# Antibody changes at an arginine-bearing loop of a DUF4258 protein

An arginine in a short loop between two strands is the most distinctive residue of this site on the target, a bacterial DUF4258 domain-containing protein. The binder is an antibody Fv. All structures and binding effects described here are inferred by computation, and none has been observed experimentally.

Target sequence: MNRLNRNEAMKLVQRCLKEGQVSFSSHALEELDADDMTTQDAINVLRGGRIETEAEWERGSWRYRVSTPRYVVVVAFRPELNLVVVTAWRK

Starting design: VH: QVQLVQSGAEVKKPGASVKVSCKAFGYTFTDHLYHWVRQAPGQGLEWVGWIDSAEGNTRYAQKFQGRVTMTRDTSISTAYMELSRLRSDDTAVYYCARFLGDFDEGDKDYWGQGTMVTVSS VL: DIQMTQSPSSVSASVGDRVTIACQASQSIKNYLNWYQQRPGKAPQLLIYKASTLQSGVPSRFSGSGSGTDFTLTINSLQPEDFATYYCQQDRSEYVTFGGGTKLEIK

A model of the two together, with the target as the first chain:
């Protein structure tokens, strides 16, 4: 996947929520448990949060931070409108 | 079973080009980056670049910019690396590899068997 | 480019010894540092990823530590099969780089 700017990435997040899929890595699920977050909390962050930082390349993909005042959710995009939550935490 | 199988050894003269293939078995080819790593005899590992099998975009180490081209054919699950204007110090084993990513639960990295490319007059 | 400096370039040790291998990055790579083992005539095999996480099937005598720029691979109680060459590798950047390698030889 090519790097997206913040606006392009946020649009793609919304498109994946509406027309595609959201999945969670094992690591993301462990991080959610550790911080008393549910997968619904993460989805709510994706729906209502903002991308305020530039994309970072990590372990073979571009990563995007979607944040609200309480949470950060880090995502990567795979083909076919597949959004993967890579990690998440409470601020 | 996941496996990467490379084309056979090549002997080339200086100034020629070589194209090495890497065929993937046992998984979805388009979900991964394919890396190329070379190793000259008695030397360390040297990263050449990667290709995104889905989109076909690439990244090359600076040393190889202008001499390397990576392509793929998704219909036969095969990645290619072509190195042009060969010189004797391009003599090496060339590996293709799929590195472990954070999305690959319980998976591992996979390396082809290597392709020896010998450049001599 | 992120340069990876690995030391020592070779080490001679005996079965049962403890060996440490160092790897330094030219800039912070967080914990995106991997360790590979390569036996003669074979492709490299992943030992450790994310600085300290052992790959499945890797013996517990291997351990990794560090973050930022300085990383260490430790092998406790060397076994005959551990005599190989070891490489660090960063995947923090779109441009992957390997350390120069450390050849571990039997004394």
């Amino acid at each position: 996947m090519n790097r997206l700017n913040r606006n392009e990435a946020m649009k793609l997040v919304q498109r994946c929520l509406k027309e595609g899929q959201v999945s969670f890595s094992s690591h993301a699920l462990e991080e959610l448990d550790a911080d008393d977050m549910t997968t619904q909390d993460a989805i709510n962050v994706l729906r209502g949060g903002r991308i305020e930082t530039e994309a970072e390349w990590e372990r073979g993909s571009w990563r995007y931070r979607v944040s609200t005042p309480r949470y950060v959710v880090v995502v990567a995009f795979r083909p076919e409108l597949n959004l993967v939550v890579v990690t998440a935490w409470r601020k | 079973q996941v496996q990467l199988v490379q084309s056979g050894a090549e002997v080339k003269k200086p100034g020629a080009s070589v194209k090495v293939s890497c065929k993937a078995f046992g998984y979805t080819f388009t979900d991964h980056l394919y890396h190329w790593v070379r190793q000259a005899p008695g030397q360390g590992l040297e990263w050449v670049g990667w290709i995104d099998s889905a989109e076909g975009n690439t990244r090359y180490a600076q040393k190889f910019q202008g001499r390397v081209t990576m392509t793929r054919d998704t219909s036969i699950s095969t990645a290619y690396m072509e190195l042009s204007r060969l010189r004797s110090d391009d003599t090496a084993v060339y590996y293709c590899a799929r590195f472990l990513g954070d999305f690959d639960e319980g998976d591992k990295d996979y390396w082809g068997q290597g392709t020896m490319v010998t450049v001599s007059s | 480019d992120i340069q990876m400096t690995q030391s020592p370039s070779s080490v001679s040790a005996s079965v049962g010894d403890r060996v440490t291998i160092a790897c330094q990055a030219s800039q912070s790579i967080k914990n995106y540092l991997n360790w590979y083992q390569q036996r003669p005539g074979k492709a490299p095999q992943l030992l450790i990823y994310k600085a300290s996480t052992l790959q499945s099937g890797v013996p517990s005598r291997f351990s990794g530590s560090g973050s930022g720029t300085d990383f260490t691979l430790t092998i406790n109680s060397l076994q005959p099969e551990d005599f190989a060459t070891y490489y660090c590798q960063q995947d923090r950047s779109e441009y992957v780089t390997f350390g120069g390698g450390t050849k571990l030889e039997i004394k």

Numbering is sequential along each chain. Binder residues are marked heavy or light, and all others belong to the target. The loop arginine, R59, follows E56, W57 and E58. The site also includes M1 and N2 at the amino terminus and a strand surface formed by A76, R78, V84 and V86. Each mutant is made from and compared with the working design, the best so far, which is initially the starting design.

## Light Y32->R and light D91->N

Light Y32->R with light D91->N greatly reduces predicted binding, and the mutant is dropped. In CDR-L1, light Y32 hydrogen-bonds to E58 and lies against E58 and R59, while light D91 in CDR-L3 forms a salt bridge with R59. The mutant cannot be placed reliably on the target. Adding a positive charge and removing a negative one beside an arginine is plausibly unfavorable.

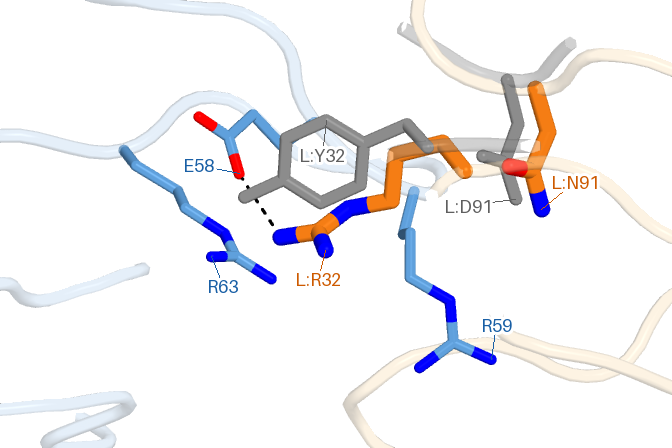
Light Y32->R and light D91->N near target E58, R59 and R63, with old side chains gray, new ones orange and target residues blue. The close-ups each come from a single predicted structure, whose polar contacts are dashed; the text counts only contacts that most of the models share.

## Heavy L33->N

Predicted binding is reduced by heavy L33->N, so the leucine stays. This CDR-H1 residue rests against W57 and G60. No dependable complex emerges for the mutant, but a polar amide probably suits the tryptophan ring less well than a hydrocarbon side chain does.

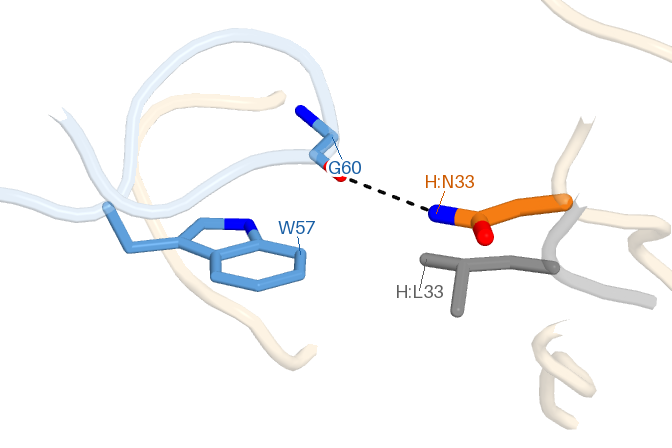
Heavy L33->N beside target W57 and G60.

## Light Y49->R and light D91->A

The mutant carrying light Y49->R and light D91->A has reduced predicted binding and is set aside. Light Y49, a framework residue, only grazes R59, whereas light D91 holds it through both backbone and side chain. The new arrangement is uncertain. Alanine cannot form the salt bridge, and the added arginine may repel R59.

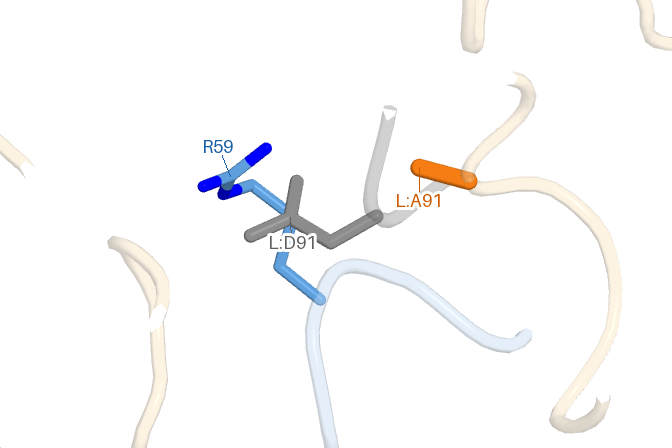
Light D91->A beside target R59.

## Heavy E55->L and light K50->Y

With heavy E55->L and light K50->Y, predicted binding is essentially unchanged, and neither change is kept. In CDR-H2, heavy E55 contacts M1 and hydrogen-bonds to the N2 backbone. The leucine keeps the M1 contact, loses the bond and reaches P79. In CDR-L2, light K50 puts a positive charge against R59, while the tyrosine makes no consistent contact. Gains and losses may cancel.

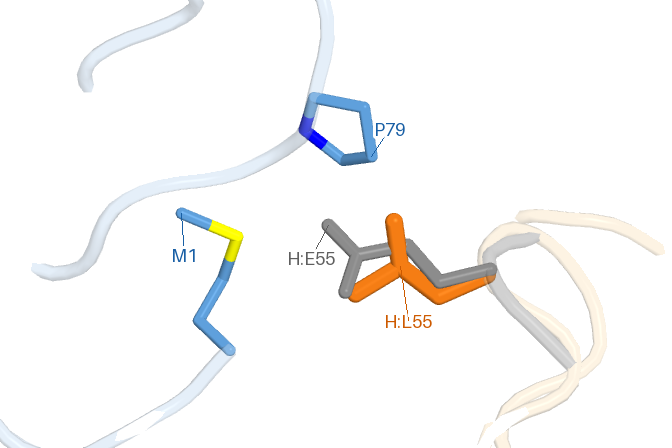
Heavy E55->L near target M1 and P79, with the old binder superimposed on the new pose.

## Heavy G101->E and heavy F103->L

Heavy G101->E and heavy F103->L, both in CDR-H3, leave predicted binding about unchanged and are not adopted. The glutamate lies against R59 and G60, where glycine scarcely reached R59. The leucine retains the phenylalanine's contacts with A76, R78 and V84, loses S61 and V86, and hydrogen-bonds to R78 through its backbone. A smaller hydrophobic residue appears tolerable, at least in this pairing.

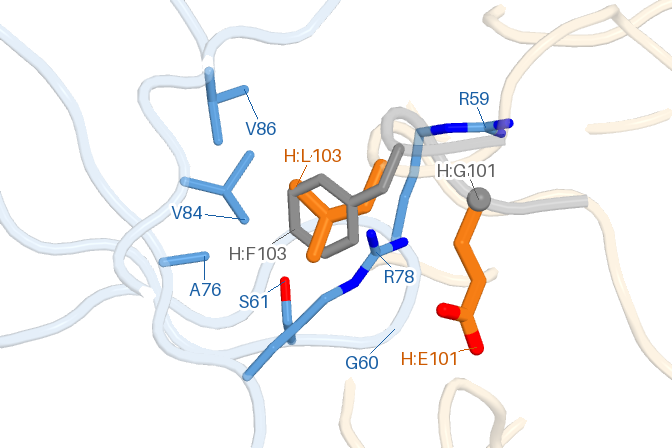
Heavy G101->E and heavy F103->L among target R59, G60, S61, A76, R78, V84 and V86.

## Heavy D31->L and light R92->F

Combining heavy D31->L with light R92->F reduces predicted binding, and the working design stands. Heavy D31 in CDR-H1 has only marginal contact with R78. Light R92 in CDR-L3 forms a salt bridge with E56 and a hydrogen bond to the W57 backbone. A phenyl ring can supply neither, which may explain the result, although the mutant's position on the target is unresolved.

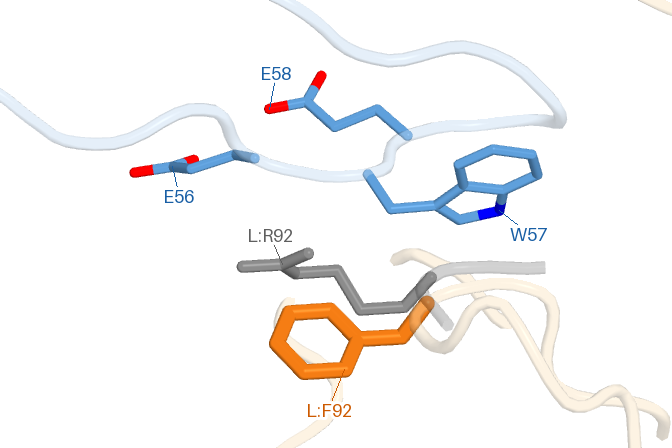
Light R92->F near target E56, W57 and E58.

## Heavy E55->L and light E94->F

Predicted binding is sharply reduced for heavy E55->L with light E94->F, and both are discarded. Heavy E55 normally meets M1 and N2, and light E94 in CDR-L3 lies against W57 and W62. The mutant yields no trustworthy complex. Because heavy E55->L is tolerated alongside light K50->Y, suspicion falls on the phenylalanine, though its effect is not isolated.

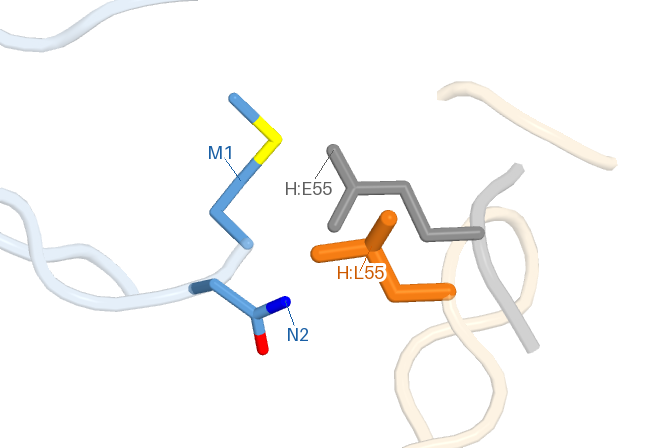
Heavy E55->L beside target M1 and N2.

## Heavy W50->K and light K30->R

Heavy W50->K and light K30->R together greatly reduce predicted binding and are not kept. Heavy W50 in CDR-H2 sits against W57, and light K30 in CDR-L1 forms salt bridges with E56 and E58. The new contacts cannot be assigned with confidence. Arginine preserves the positive charge, so lost aromatic packing seems the likelier cause.

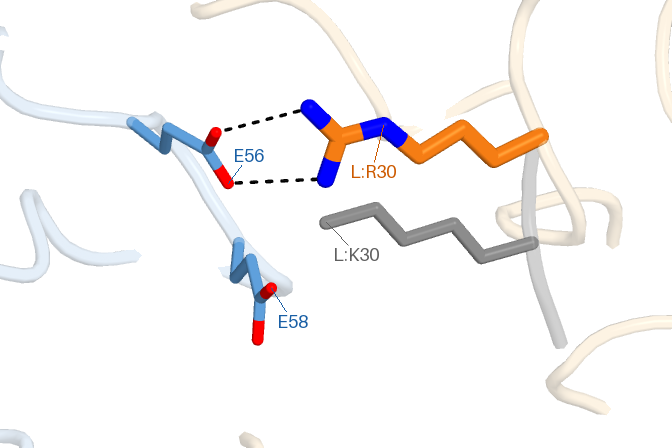
Light K30->R near target E56 and E58.

## Light R92->S and light E94->D

For light R92->S with light E94->D, predicted binding is strongly reduced, and the mutant is rejected. Its binding geometry is uncertain. Serine lacks the charge that pairs light R92 with E56, and aspartate, one methylene shorter than glutamate, may fall short of W57 and W62.

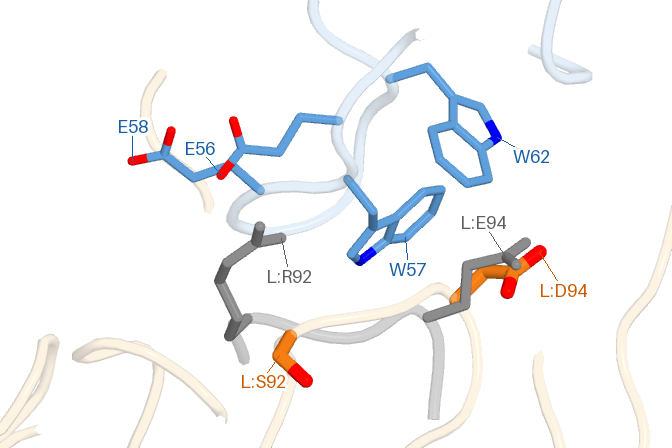
Light R92->S and light E94->D with target E56, W57, E58 and W62.

## Light E94->L

Light E94->L alone reduces predicted binding, so the glutamate remains. Leucine might seem a natural partner for W57 and W62, yet the mutant has no reliable bound structure. The original packing does not explain this preference, which may reflect the glutamate's charge or shape.

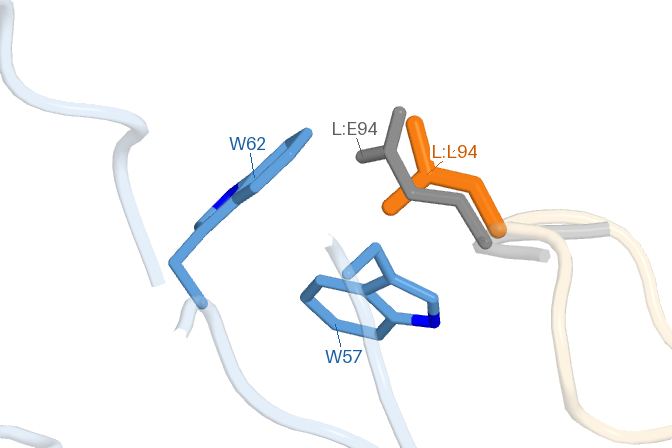
Light E94->L beside target W57 and W62.

## Light N34->Q and light E94->Y

Pairing light N34->Q with light E94->Y gives reduced predicted binding, and neither is carried forward. Light N34 in CDR-L1 only brushes R59, and the mutant's contacts are undetermined. The result fits a preference for glutamate beside W57 and W62, though the longer glutamine could also contribute.

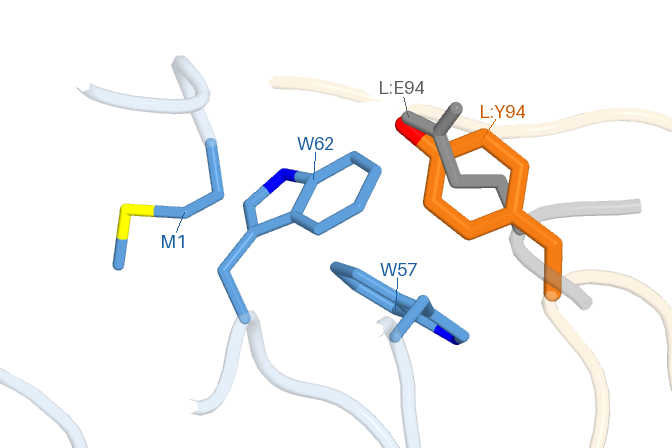
Light E94->Y near target M1, W57 and W62.

## Heavy L100->A and light Y32->L

Heavy L100->A with light Y32->L greatly improves predicted binding, and this mutant becomes the working design. The backbone of heavy L100 in CDR-H3 hydrogen-bonds to R59, whereas the alanine hardly meets it. Light L32 still lies against E58 but lacks the tyrosine's hydrogen bond and, in this model, its packing with R59.

These lost contacts do not explain the gain. Smaller side chains may let the target loop settle more comfortably between the chains, but neither change can be credited separately.

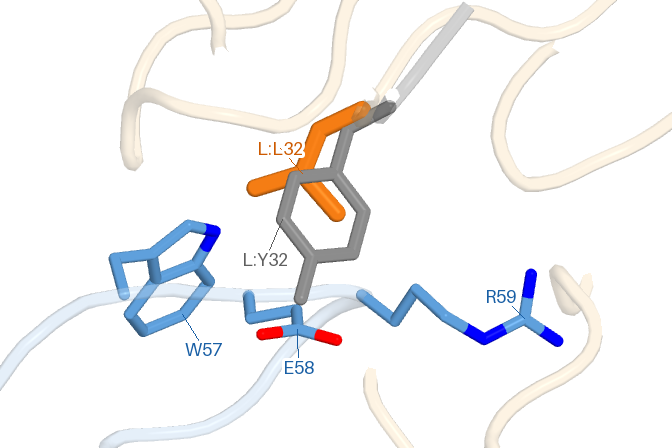
Light Y32->L near target W57, E58 and R59.

## Heavy E55->N

Predicted binding is improved by heavy E55->N, which joins the working design. By this stage heavy E55 makes only glancing contact with M1 and N2, and the asparagine does the same. The contacts offer no explanation, although removing a charge without a close partner may lower the cost of displacing water.

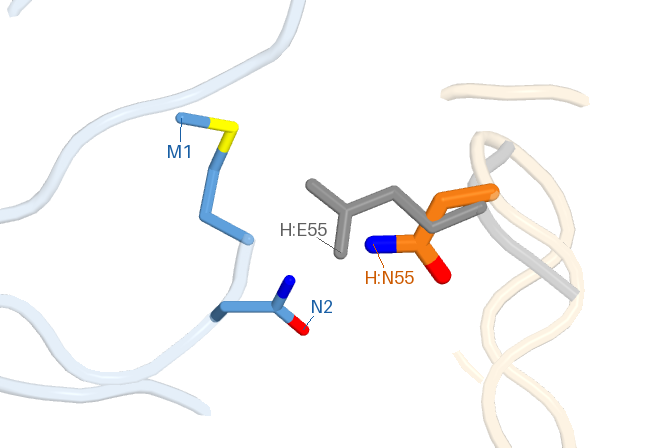
Heavy E55->N beside target M1 and N2.

## Heavy D31->Y and heavy H32->Y

The CDR-H1 changes heavy D31->Y and heavy H32->Y improve predicted binding, and both are retained. Heavy D31 now rests against R78, and its replacement extends to P79 as well. Heavy Y32, like the histidine, only skims R78. Elsewhere, hydrogen bonds appear between heavy N55 and N2 and between light N34 and R59. Broader packing and a small adjustment across the interface may both help.

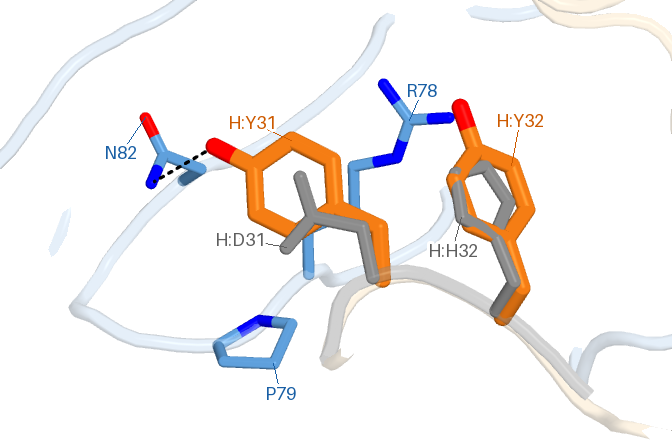
Heavy D31->Y and heavy H32->Y near target R78, P79 and N82.

## Heavy N57->L and light D91->W

With heavy N57->L and light D91->W, predicted binding is greatly reduced, and the working design is kept. Heavy N57 in CDR-H2 hydrogen-bonds to N2, while the leucine scarcely reaches M1 or N2. Light W91 spreads over W57, R59 and G60 but loses the aspartate's salt bridge and backbone hydrogen bond with R59.

Light K50 gains a salt bridge with E58, yet heavy Y31 loses P79, heavy W50 loses W57, and heavy N55 loses its bond to N2. These scattered effects suggest that the binder shifts, perhaps to accommodate the bulky ring.

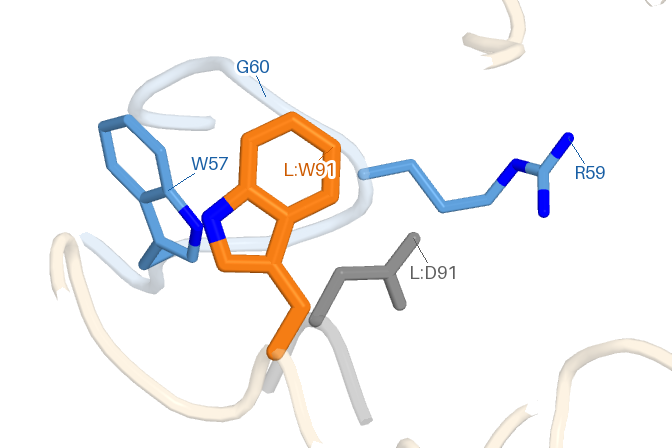
Light D91->W against target W57, R59 and G60.

## The resulting design and the target's preferences

The best design carries heavy D31->Y, heavy H32->Y, heavy E55->N, heavy L100->A and light Y32->L. Its predicted binding is greatly improved over the start, and its interface is modelled with confidence.

Final design: VH: QVQLVQSGAEVKKPGASVKVSCKAFGYTFTYYLYHWVRQAPGQGLEWVGWIDSANGNTRYAQKFQGRVTMTRDTSISTAYMELSRLRSDDTAVYYCARFAGDFDEGDKDYWGQGTMVTVSS VL: DIQMTQSPSSVSASVGDRVTIACQASQSIKNLLNWYQQRPGKAPQLLIYKASTLQSGVPSRFSGSGSGTDFTLTINSLQPEDFATYYCQQDRSEYVTFGGGTKLEIK

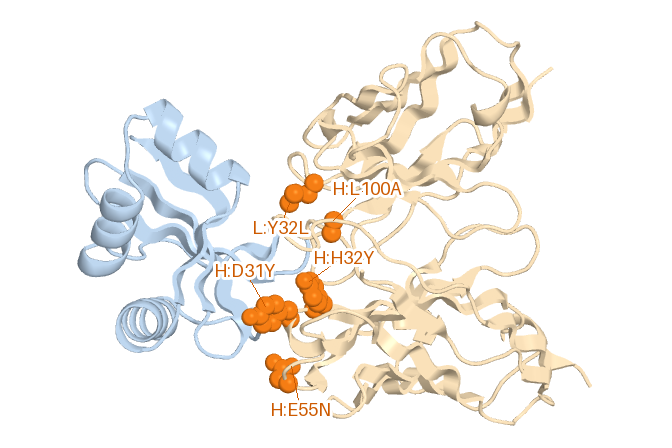
The whole final complex, with the target pale blue, the binder pale orange and side chains that differ from the start as orange spheres.

The predictions favor acidic partners around R59. Light D91, heavy D102 and heavy D107 all form salt bridges with it, and light N34 adds a hydrogen bond. Nearby, the smaller heavy A100 and light L32 are favored as a pair. The target's acidic residues take basic partners, with light K30 meeting E56 and E58 and light R92 meeting E56.

W57 is best served by nonpolar heavy L33 and aromatic heavy W50, together with glutamate at light 94. A hydrophobic residue at heavy 103 covers A76, R78 and V84. Tyrosines at heavy 31 and 32 are jointly favored near R78, and neutral amides at heavy 55 and 57 suit N2.

The predictions argue against making heavy 33 polar and against replacing light E94, even with a hydrophobic residue. Every mutant that gives up light D91, light R92 or heavy W50 also has reduced predicted binding, so these are best preserved, although that evidence comes only from paired changes.